# Fitting a helical minibinder to the ThsB TIR-like domain

The site on the bacterial Thoeris protein ThsB TIR-like domain-containing protein posed a problem of mixed chemistry. Aromatic and aliphatic side chains lay among charges and exposed backbone groups, so a binder had to cover nonpolar surface while compensating polar groups for the water they lost.

Target sequence: MQNYGILSGLRIPPKHKVFISYHHANDQWDRDRFENLFSNYYSVFISKSVQIGEISAFLKTDTIRQKIRDEYLRDSTVTVVLIGKETWKRKNVDWEIGASLRHTILNSRSGLLGIFLPDHPDFGRDKYIPYITPPRLHYCAKCGYATLHDWSDDPAIVSQWIEGAFNRRFKVDPDNSFPSFINNKSGERWSE

Starting minibinder, 82 residues: VDDYDQFEKLFDLSDDEYDEFAAALAAGSVAELRRLFRRGKRRAGIESDEEDEEDDFRSFLFIASRRLRARRLADDDDDRRR

Backbone model:
Amino acid sequence: MQNYGILSGLRIPPKHKVFISYHHANDQWDRDRFENLFSNYYSVFISKSVQIGEISAFLKTDTIRQKIRDEYLRDSTVTVVLIGKETWKRKNVDWEIGASLRHTILNSRSGLLGIFLPDHPDFGRDKYIPYITPPRLHYCAKCGYATLHDWSDDPAIVSQWIEGAFNRRFKVDPDNSFPSFINNKSGERWSE
Amino acid sequence: VDDYDQFEKLFDLSDDEYDEFAAALAAGSVAELRRLFRRGKRRAGIESDEEDEEDDFRSFLFIASRRLRARRLADDDDDRRR
């Protein structure tokens, strides 16, 4: 028997806070579009990354303080990697994936998923090329901790992906064995 | 053993540095947060050119804030009362 008090109100599922890992210079438009499409659907909470530059004459100090608090004081539980043409090269993406997977007495893991952007060579294909996908994400997809998807505008589909990633935190052990990047990668593909 | 040591050194803040980090977050002090980030880079021997520094700083903020939260969860047994 449910005790939700149907006459007294709606039960609202908790929102997930999603951290978006992406190639900032190339894919900022796609990151912003992701937030615009999905931030209010099915209790998925996606906070916009704060541009943290030097203090600007156009921004008030209190506004900057609030943006920092909104972005960094709240816990995220799912990491979404937006996979553009050069995302595999970026050390900040590798670091963010690695930190999302770390499980210690002091730290909880985040769920992990990847979304191929429409301009990526593997978009729309049945298989992907591991050597132009972020390697830490690839090994997590190979072991079943992460899933990889083509971009979708459908909030119901994206919400299912995020719920799946959240739930896999308790069911699958990630593969976090790839050596951390020290520098951005270059060339046409990475190698082991 | 090996190359992950440089990565970990960037985020290996001392207890005092975590207190500084928490205070800087609460105050919204970008300057203090950047100072902690630069100190971490020196500790790790990691370089960022100006084009990468902002991305690396955002990663630092993401990762350090997760570690701060994990430390606070463990601090239920904090021996400040000892």
């Amino acid at each position: 028997m449910q005790n939700y008090g149907i006459l007294s109100g709606l039960r609202i599922p908790p929102k997930h806070k999603v951290f978006i890992s992406y190639h900032h210079a190339n894919d900022q438009w796609d990151r912003d579009r992701f937030e615009n499409l999905f931030s209010n659907y099915y209790s998925v909470f996606i906070s916009k990354s704060v541009q943290i530059g030097e203090i600007s004459a156009f921004l008030k100090t209190d506004t900057i303080r609030q943006k920092i608090r909104d972005e960094y004081l709240r816990d995220s539980t799912v990491t979404v990697v937006l996979i553009g043409k050069e995302t595999w090269k970026r050390k900040n993406v590798d670091w963010e994936i690695g930190a999302s997977l770390r499980h210690t007495i002091l730290n909880s893991r985040s769920g992990l998923l990847g979304i191929f952007l429409p301009d990526h060579p593997d978009f729309g294909r049945d298989k992907y090329i591991p050597y132009i996908t972020p390697p830490r994400l690839h090994y997590c997809a190979k072991c079943g901790y992460a899933t990889l998807h083509d971009w979708s505008d459908d909030p119901a589909i994206v919400s299912q992906w995020i719920e799946g990633a959240f739930n896999r935190r308790f069911k699958v052990d990630p593969d976090n064995s790839f050596p951390s990047f020290i520098n951005n990668k270059s060339g046409e593909r990475w190698s082991e | 053993v090996d190359d992950y040591d440089q990565f970990e050194k960037l985020f290996d803040l001392s207890d005092d540095e975590y207190d500084e980090f928490a205070a800087a977050l609460a105050a919204g002090s970008v300057a203090e947060l950047r100072r902690l980030f630069r100190r971490g880079k020196r500790r790790a021997g990691i370089e960022s050119d100006e084009e990468d520094e902002e991305d690396d700083f955002r990663s630092f903020l993401f990762i350090a804030s997760r570690r701060l939260r994990a430390r606070r969860l463990a601090d239920d047994d904090d021996d400040r009362r000892r």

The binder's fourth helix supplied most of the starting interface. Each trial mutated the current lead, the best design up to that point. All structures and changes in binding were computed, and none was checked by experiment.

## Trial 1: F7L and E54R

F to L at position 7 and E to R at position 54 were predicted to be tolerated, without displacing the current lead. In the first helix, leucine still lay against target W95 but no longer reached S180. In the fourth, arginine added a hydrogen bond to target H24. Loss and gain may have offset each other.

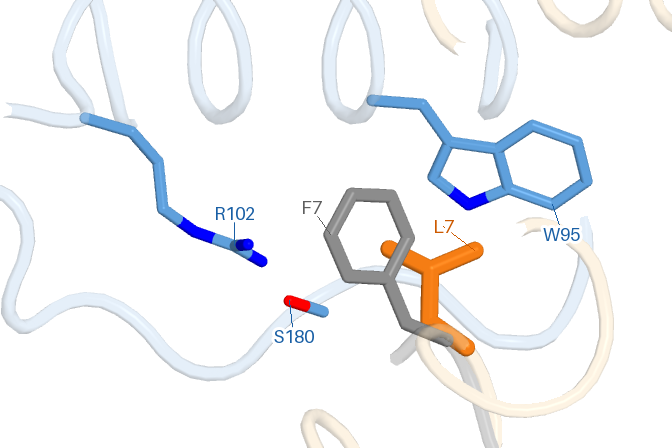
F to L at position 7 near target W95, R102 and S180, with the old side chain gray, the new one orange and target residues blue. Here and below, any dashes link polar atoms that lie close in one sampled model; some don't hold up in repeat predictions, and the text doesn't count them.

## Trial 2: R34E, F62S and A74E

R to E at position 34, F to S at position 62 and A to E at position 74 brought a large predicted loss and were dropped. Binder F62 had rested against target F19 and E96, whereas the small serine reached only F19. Position 34 lost its hydrogen bond to the backbone of target I52, and position 74 stayed peripheral. An underfilled space at 62 was one plausible cause.

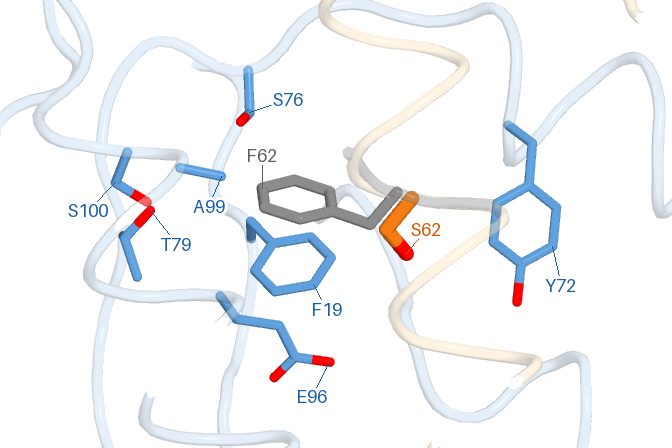
F to S at position 62, with target F19, E96 and S100.

## Trial 3: V30A and R58H

V to A at position 30 and R to H at position 58 were computed to be neutral and were not retained. Alanine lost touch with target I52. Histidine kept the contact with target H24 while adding packing against F19 and a hydrogen bond to E96, with no net benefit to the design.

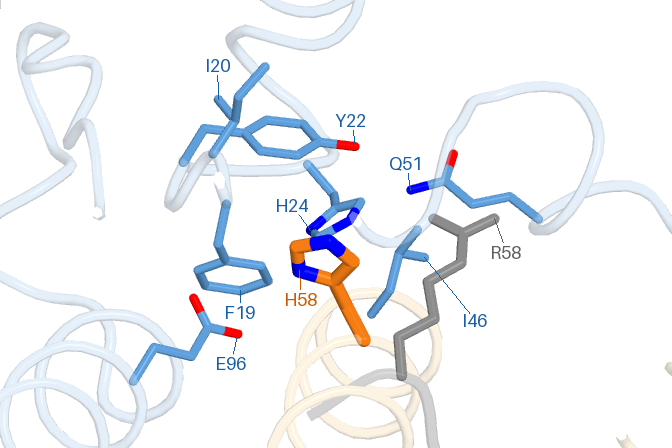
R to H at position 58, with target F19, H24 and E96.

## Trial 4: L33A and S59H

L to A at position 33 and S to H at position 59 were predicted to be severely damaging and were rejected. Binder L33 had made no lasting target contact, but S59 had nestled among target N92, W95 and E96, hydrogen-bonding to the N92 backbone and to E96. The variant could not be placed reliably, so crowding by the larger ring remained an inference.

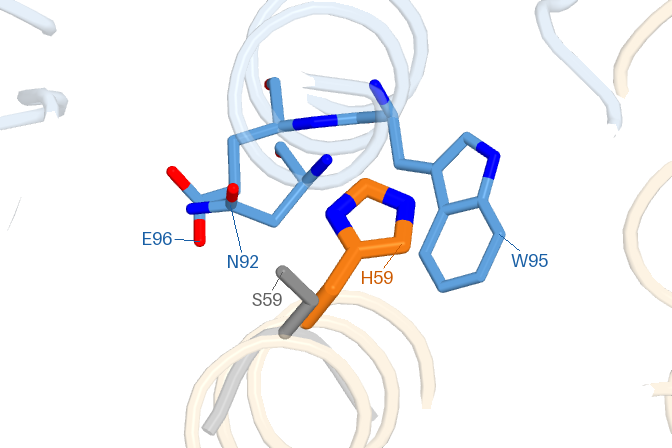
S to H at position 59, overlaid on the earlier pose beside target N92, W95 and E96.

## Trial 5: L25F and D56E

L to F at position 25 and D to E at position 56 left predicted binding about level, and the current lead stood. In the second helix, phenylalanine extended the contact with target L73 to K48, I52 and Y72. Glutamate preserved the salt bridge to target K91. The binder shifted, however, and its L61 and S65 left target Y72, apparently trading one patch of packing for another.

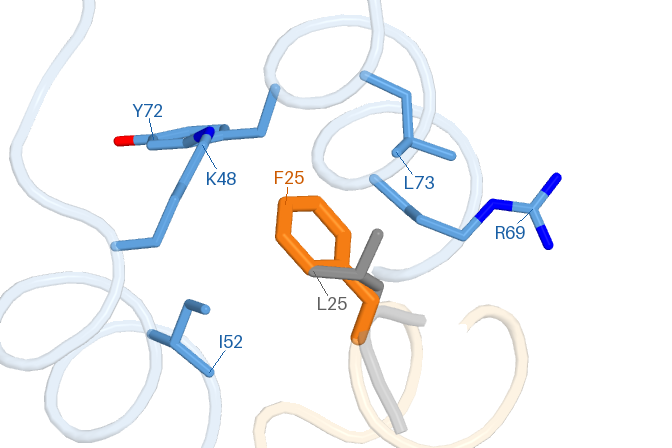
L to F at position 25 near target K48, I52, Y72 and L73, with the old binder overlaid on the new pose.

## Trial 6: S59N and L61Y

With S to N at position 59 and L to Y at position 61, the design was predicted to bind far worse and was discarded. Binder L61 had leaned on target Y72, while S59 bonded to target N92 and E96. No dependable binding geometry emerged. Enlarging the serine was again a suspect, although the bulky tyrosine could also have contributed.

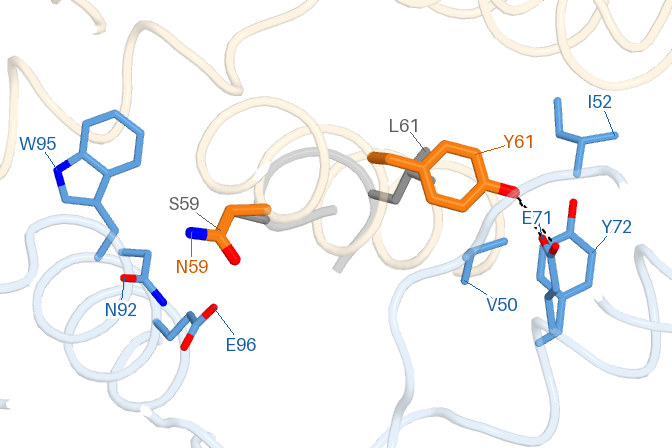
S to N at position 59 and L to Y at position 61, with target Y72, N92, W95 and E96.

## Trial 7: F62L and R66Q

F to L at position 62 and R to Q at position 66 were computed to be unfavorable and were set aside. Leucine maintained the packing against target F19 and E96. Glutamine merely grazed target A99, surrendering arginine's hydrogen bonds to S110 and the backbones of S76 and S108. Losing that long-reaching donor seemed the likelier cause.

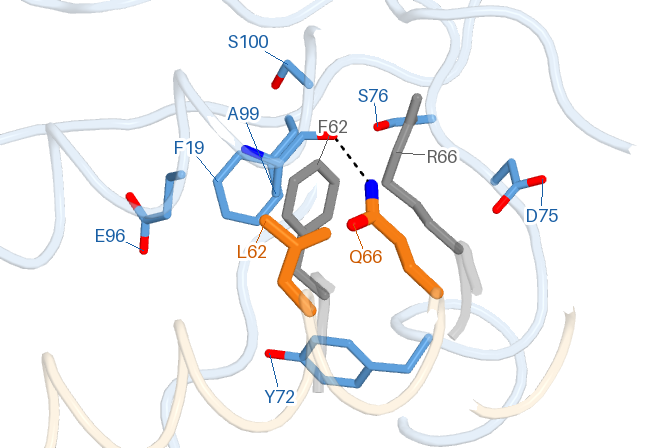
F to L at position 62 and R to Q at position 66, with target F19, S76, E96 and A99.

## Trial 8: R58N and S59K

A large predicted loss ruled out R to N at position 58 with S to K at position 59. Binder R58 had lain against target H24, but the variant's placement was too uncertain to assign new contacts. Lysine, like histidine and asparagine, may have been too large for the serine's niche beside target N92 and E96, though none was tested alone.

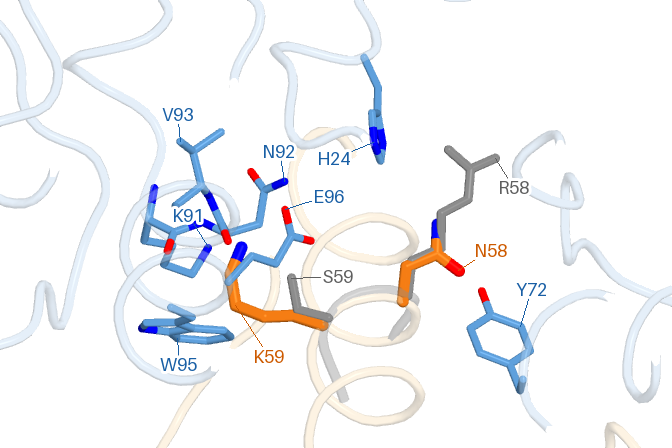
R to N at position 58 and S to K at position 59, overlaid on the earlier pose near target H24, N92 and E96.

## Trial 9: E54Q, D55T and F57L

E to Q at position 54, D to T at position 55 and F to L at position 57 were predicted to be advantageous, and the variant became the current lead. Binder Q54 only brushed the target, and L57 inherited the contact with target I52. T55 stayed against target H24 and N92 but gave up the salt bridge to R90. Farther along the helix, R66 gained a salt bridge to target D75. These mixed changes did not clearly explain the improvement.

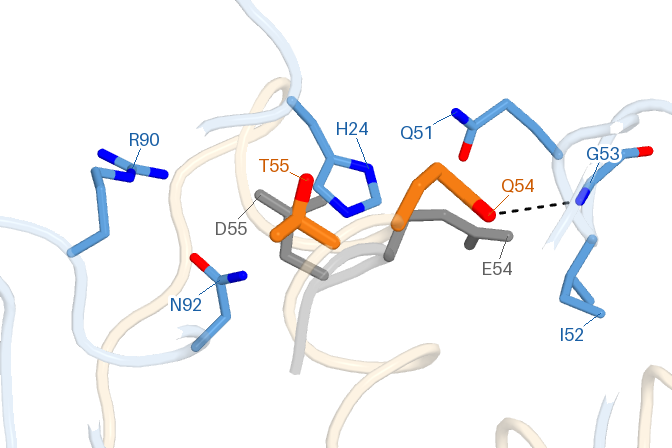
D to T at position 55 and E to Q at position 54, with target H24, I52, R90 and N92.

## Trial 10: A27Q and R69I

A to Q at position 27 and R to I at position 69 made the design less likely to bind, by the model, and were not kept. Position 27 lost only glancing contacts. Binder R69 had formed a salt bridge with target D75 and hydrogen bonds to the backbone at L73 and R74. Isoleucine covered the same stretch but could supply neither interaction, which probably accounted for the decline.

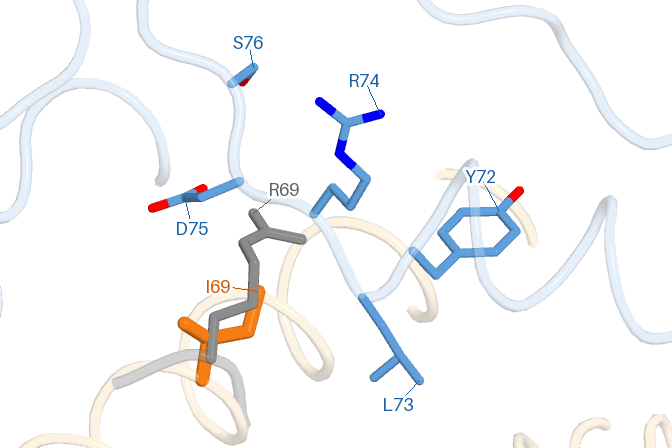
R to I at position 69, with target L73, R74 and D75.

## Trial 11: F7M, E8F and E47R

F to M at position 7, E to F at position 8 and E to R at position 47 gave a predicted loss, leaving the current lead unchanged. Methionine retained target W95 and S180 but lost G98 and R136. Phenylalanine touched target R102 without the former salt bridge. Loop position 47 lost its backbone hydrogen bonds to target K91 and N183. Any of these could have mattered.

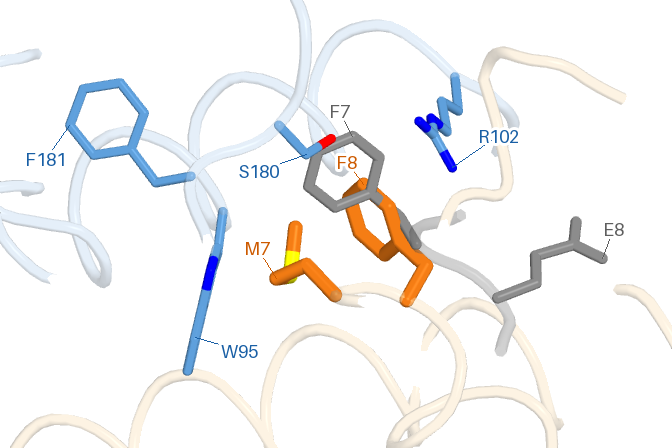
F to M at position 7 and E to F at position 8 near target W95, R102 and S180, with the old binder overlaid on the new pose.

## Trial 12: R34M, D56M and L61E

R to M at position 34, D to M at position 56 and L to E at position 61 were computed to be highly unfavorable and were abandoned. The binder adopted a different pose, in which none of the new residues held onto the target. Binder R34 had been marginal, so likelier causes were removing the charge paired with target K91 and putting a carboxylate where leucine had met target I52 and Y72.

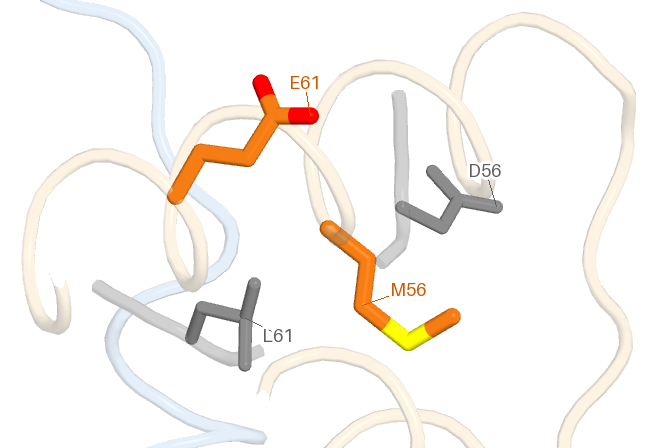
D to M at position 56 and L to E at position 61, with the old binder overlaid on the new pose and no target residue near enough to draw.

## Trial 13: Q54M, D56F and I63V

The variant with Q to M at position 54, D to F at position 56 and I to V at position 63 was predicted to bind much worse and went no further. Methionine settled against target I52, and valine kept the contact with A99. Phenylalanine lay against target K91, N92 and W95, but K91 lost its salt bridges to binder positions 52 and 56. Since glutamate had been tolerated at 56, the missing negative charge was a reasonable explanation.

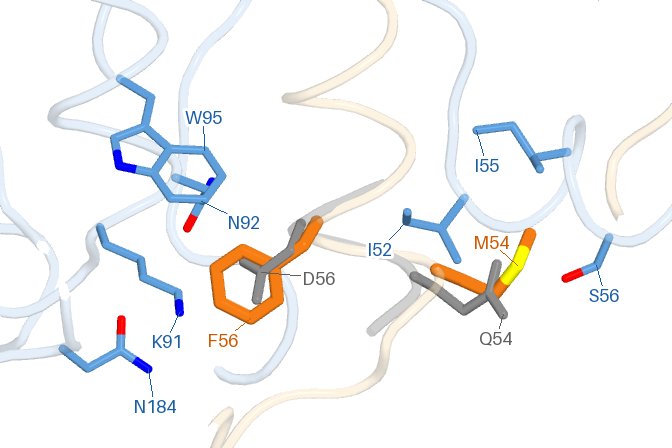
D to F at position 56 and Q to M at position 54, with target I52, K91, N92 and W95.

## Trial 14: F37M and T55D

F to M at position 37 and T to D at position 55 produced a predicted gain, and both entered the current lead. Position 37, in the third helix, had no persistent target contact before or after. The restored aspartate recovered the salt bridge to target R90 and, in a shifted pose, hydrogen-bonded to the H24 backbone and through its own backbone to N92. Binder E8 meanwhile lost its salt bridge to target R102. The result suggested that threonine had not driven the gain in trial 9.

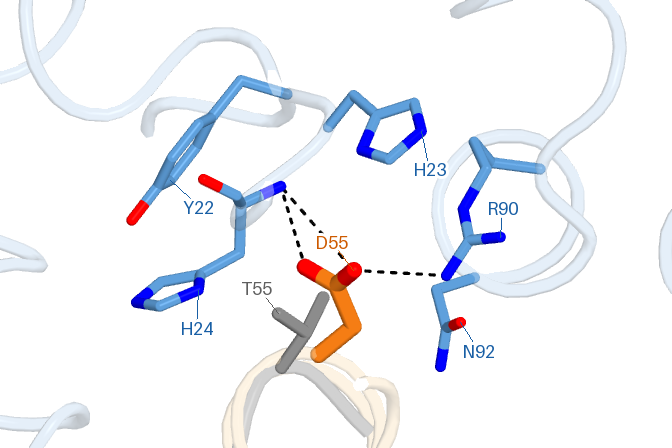
T to D at position 55, with target H24, R90 and N92.

## Trial 15: K41L and F62Q

K to L at position 41 and F to Q at position 62 were computed to be favorable and were carried forward. Where lysine had made no stable contact, leucine reached target W95 from the third helix. Glutamine preserved the packing against target F19 and E96 and added hydrogen bonds to S100 and the E96 backbone, apparently combining a reach that serine lacked with a polarity that leucine lacked. The pose shifted, and binder F7 left target W95 for A99. Either mutation could have supplied the benefit.

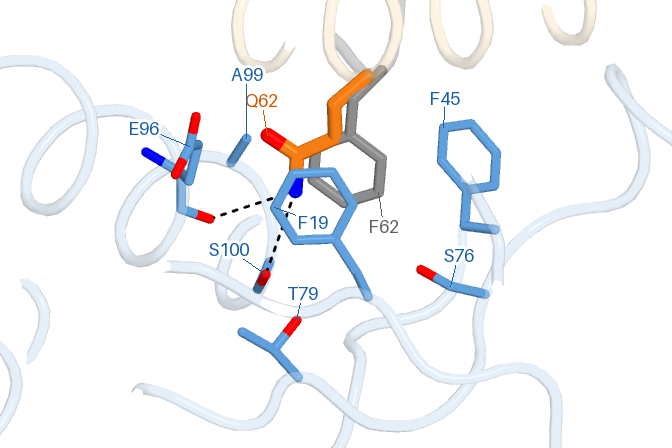
F to Q at position 62, with target F19, E96 and S100.

## Trial 16: S48R and D55E

S to R at position 48 and D to E at position 55 were predicted to be strongly damaging and were rejected. Binder S48, in a loop, had hydrogen-bonded to target K91, while D55 fitted among target H24, R90 and N92. Arginine might have repelled the lysine, or glutamate been too long, but without a trustworthy pose both ideas remained conjecture.

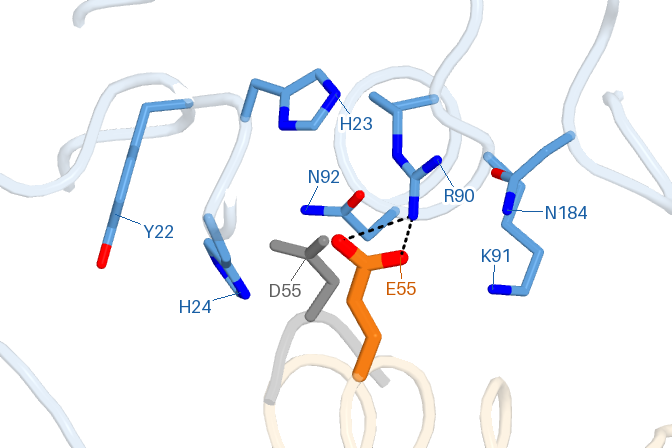
D to E at position 55, with target H24, R90 and N92.

## The resulting design

The best design came from trial 15 and was predicted to bind far better than the start. It carried F to M at position 37, K to L at position 41, E to Q at position 54, F to L at position 57 and F to Q at position 62.

Final sequence: VDDYDQFEKLFDLSDDEYDEFAAALAAGSVAELRRLMRRGLRRAGIESDEEDEQDDLRSFLQIASRRLRARRLADDDDDRRR

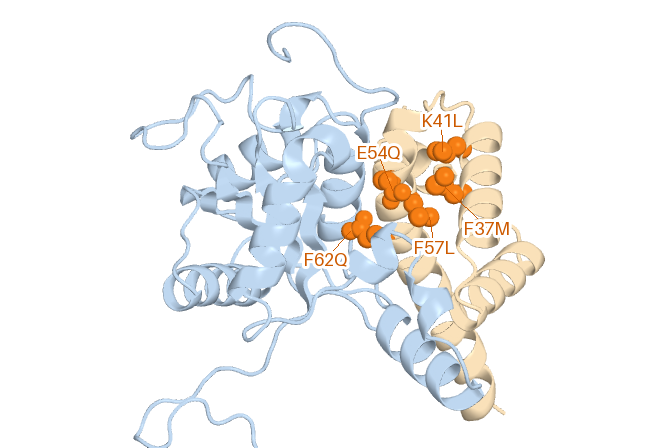
The final complex, with the target pale blue, the binder pale orange and side chains that differ from the start as orange spheres.

## What this target asked of a binder

The predictions favored a largely polar fourth helix at the center of the interface. Binder D52, D55 and D56 offered negative charge to target R90 and K91. A small hydrogen-bonding serine at 59 and a longer glutamine at 62 engaged target E96, which also paired with binder R58. Arginine at 66 reached target D75 and nearby backbone. Beside this helix, the binder's nonpolar L10, F11, L41 and I46 gathered around target W95.

Because mutations always came in groups, the cautions were inferences. The predictions argued against enlarging binder position 59, removing the acid at 56, shrinking 62 to serine, or replacing the arginines at 66 and 69 with neutral residues. More tentatively, they favored aspartate over glutamate at 55 and leucine over a charged or bulkier residue at 61.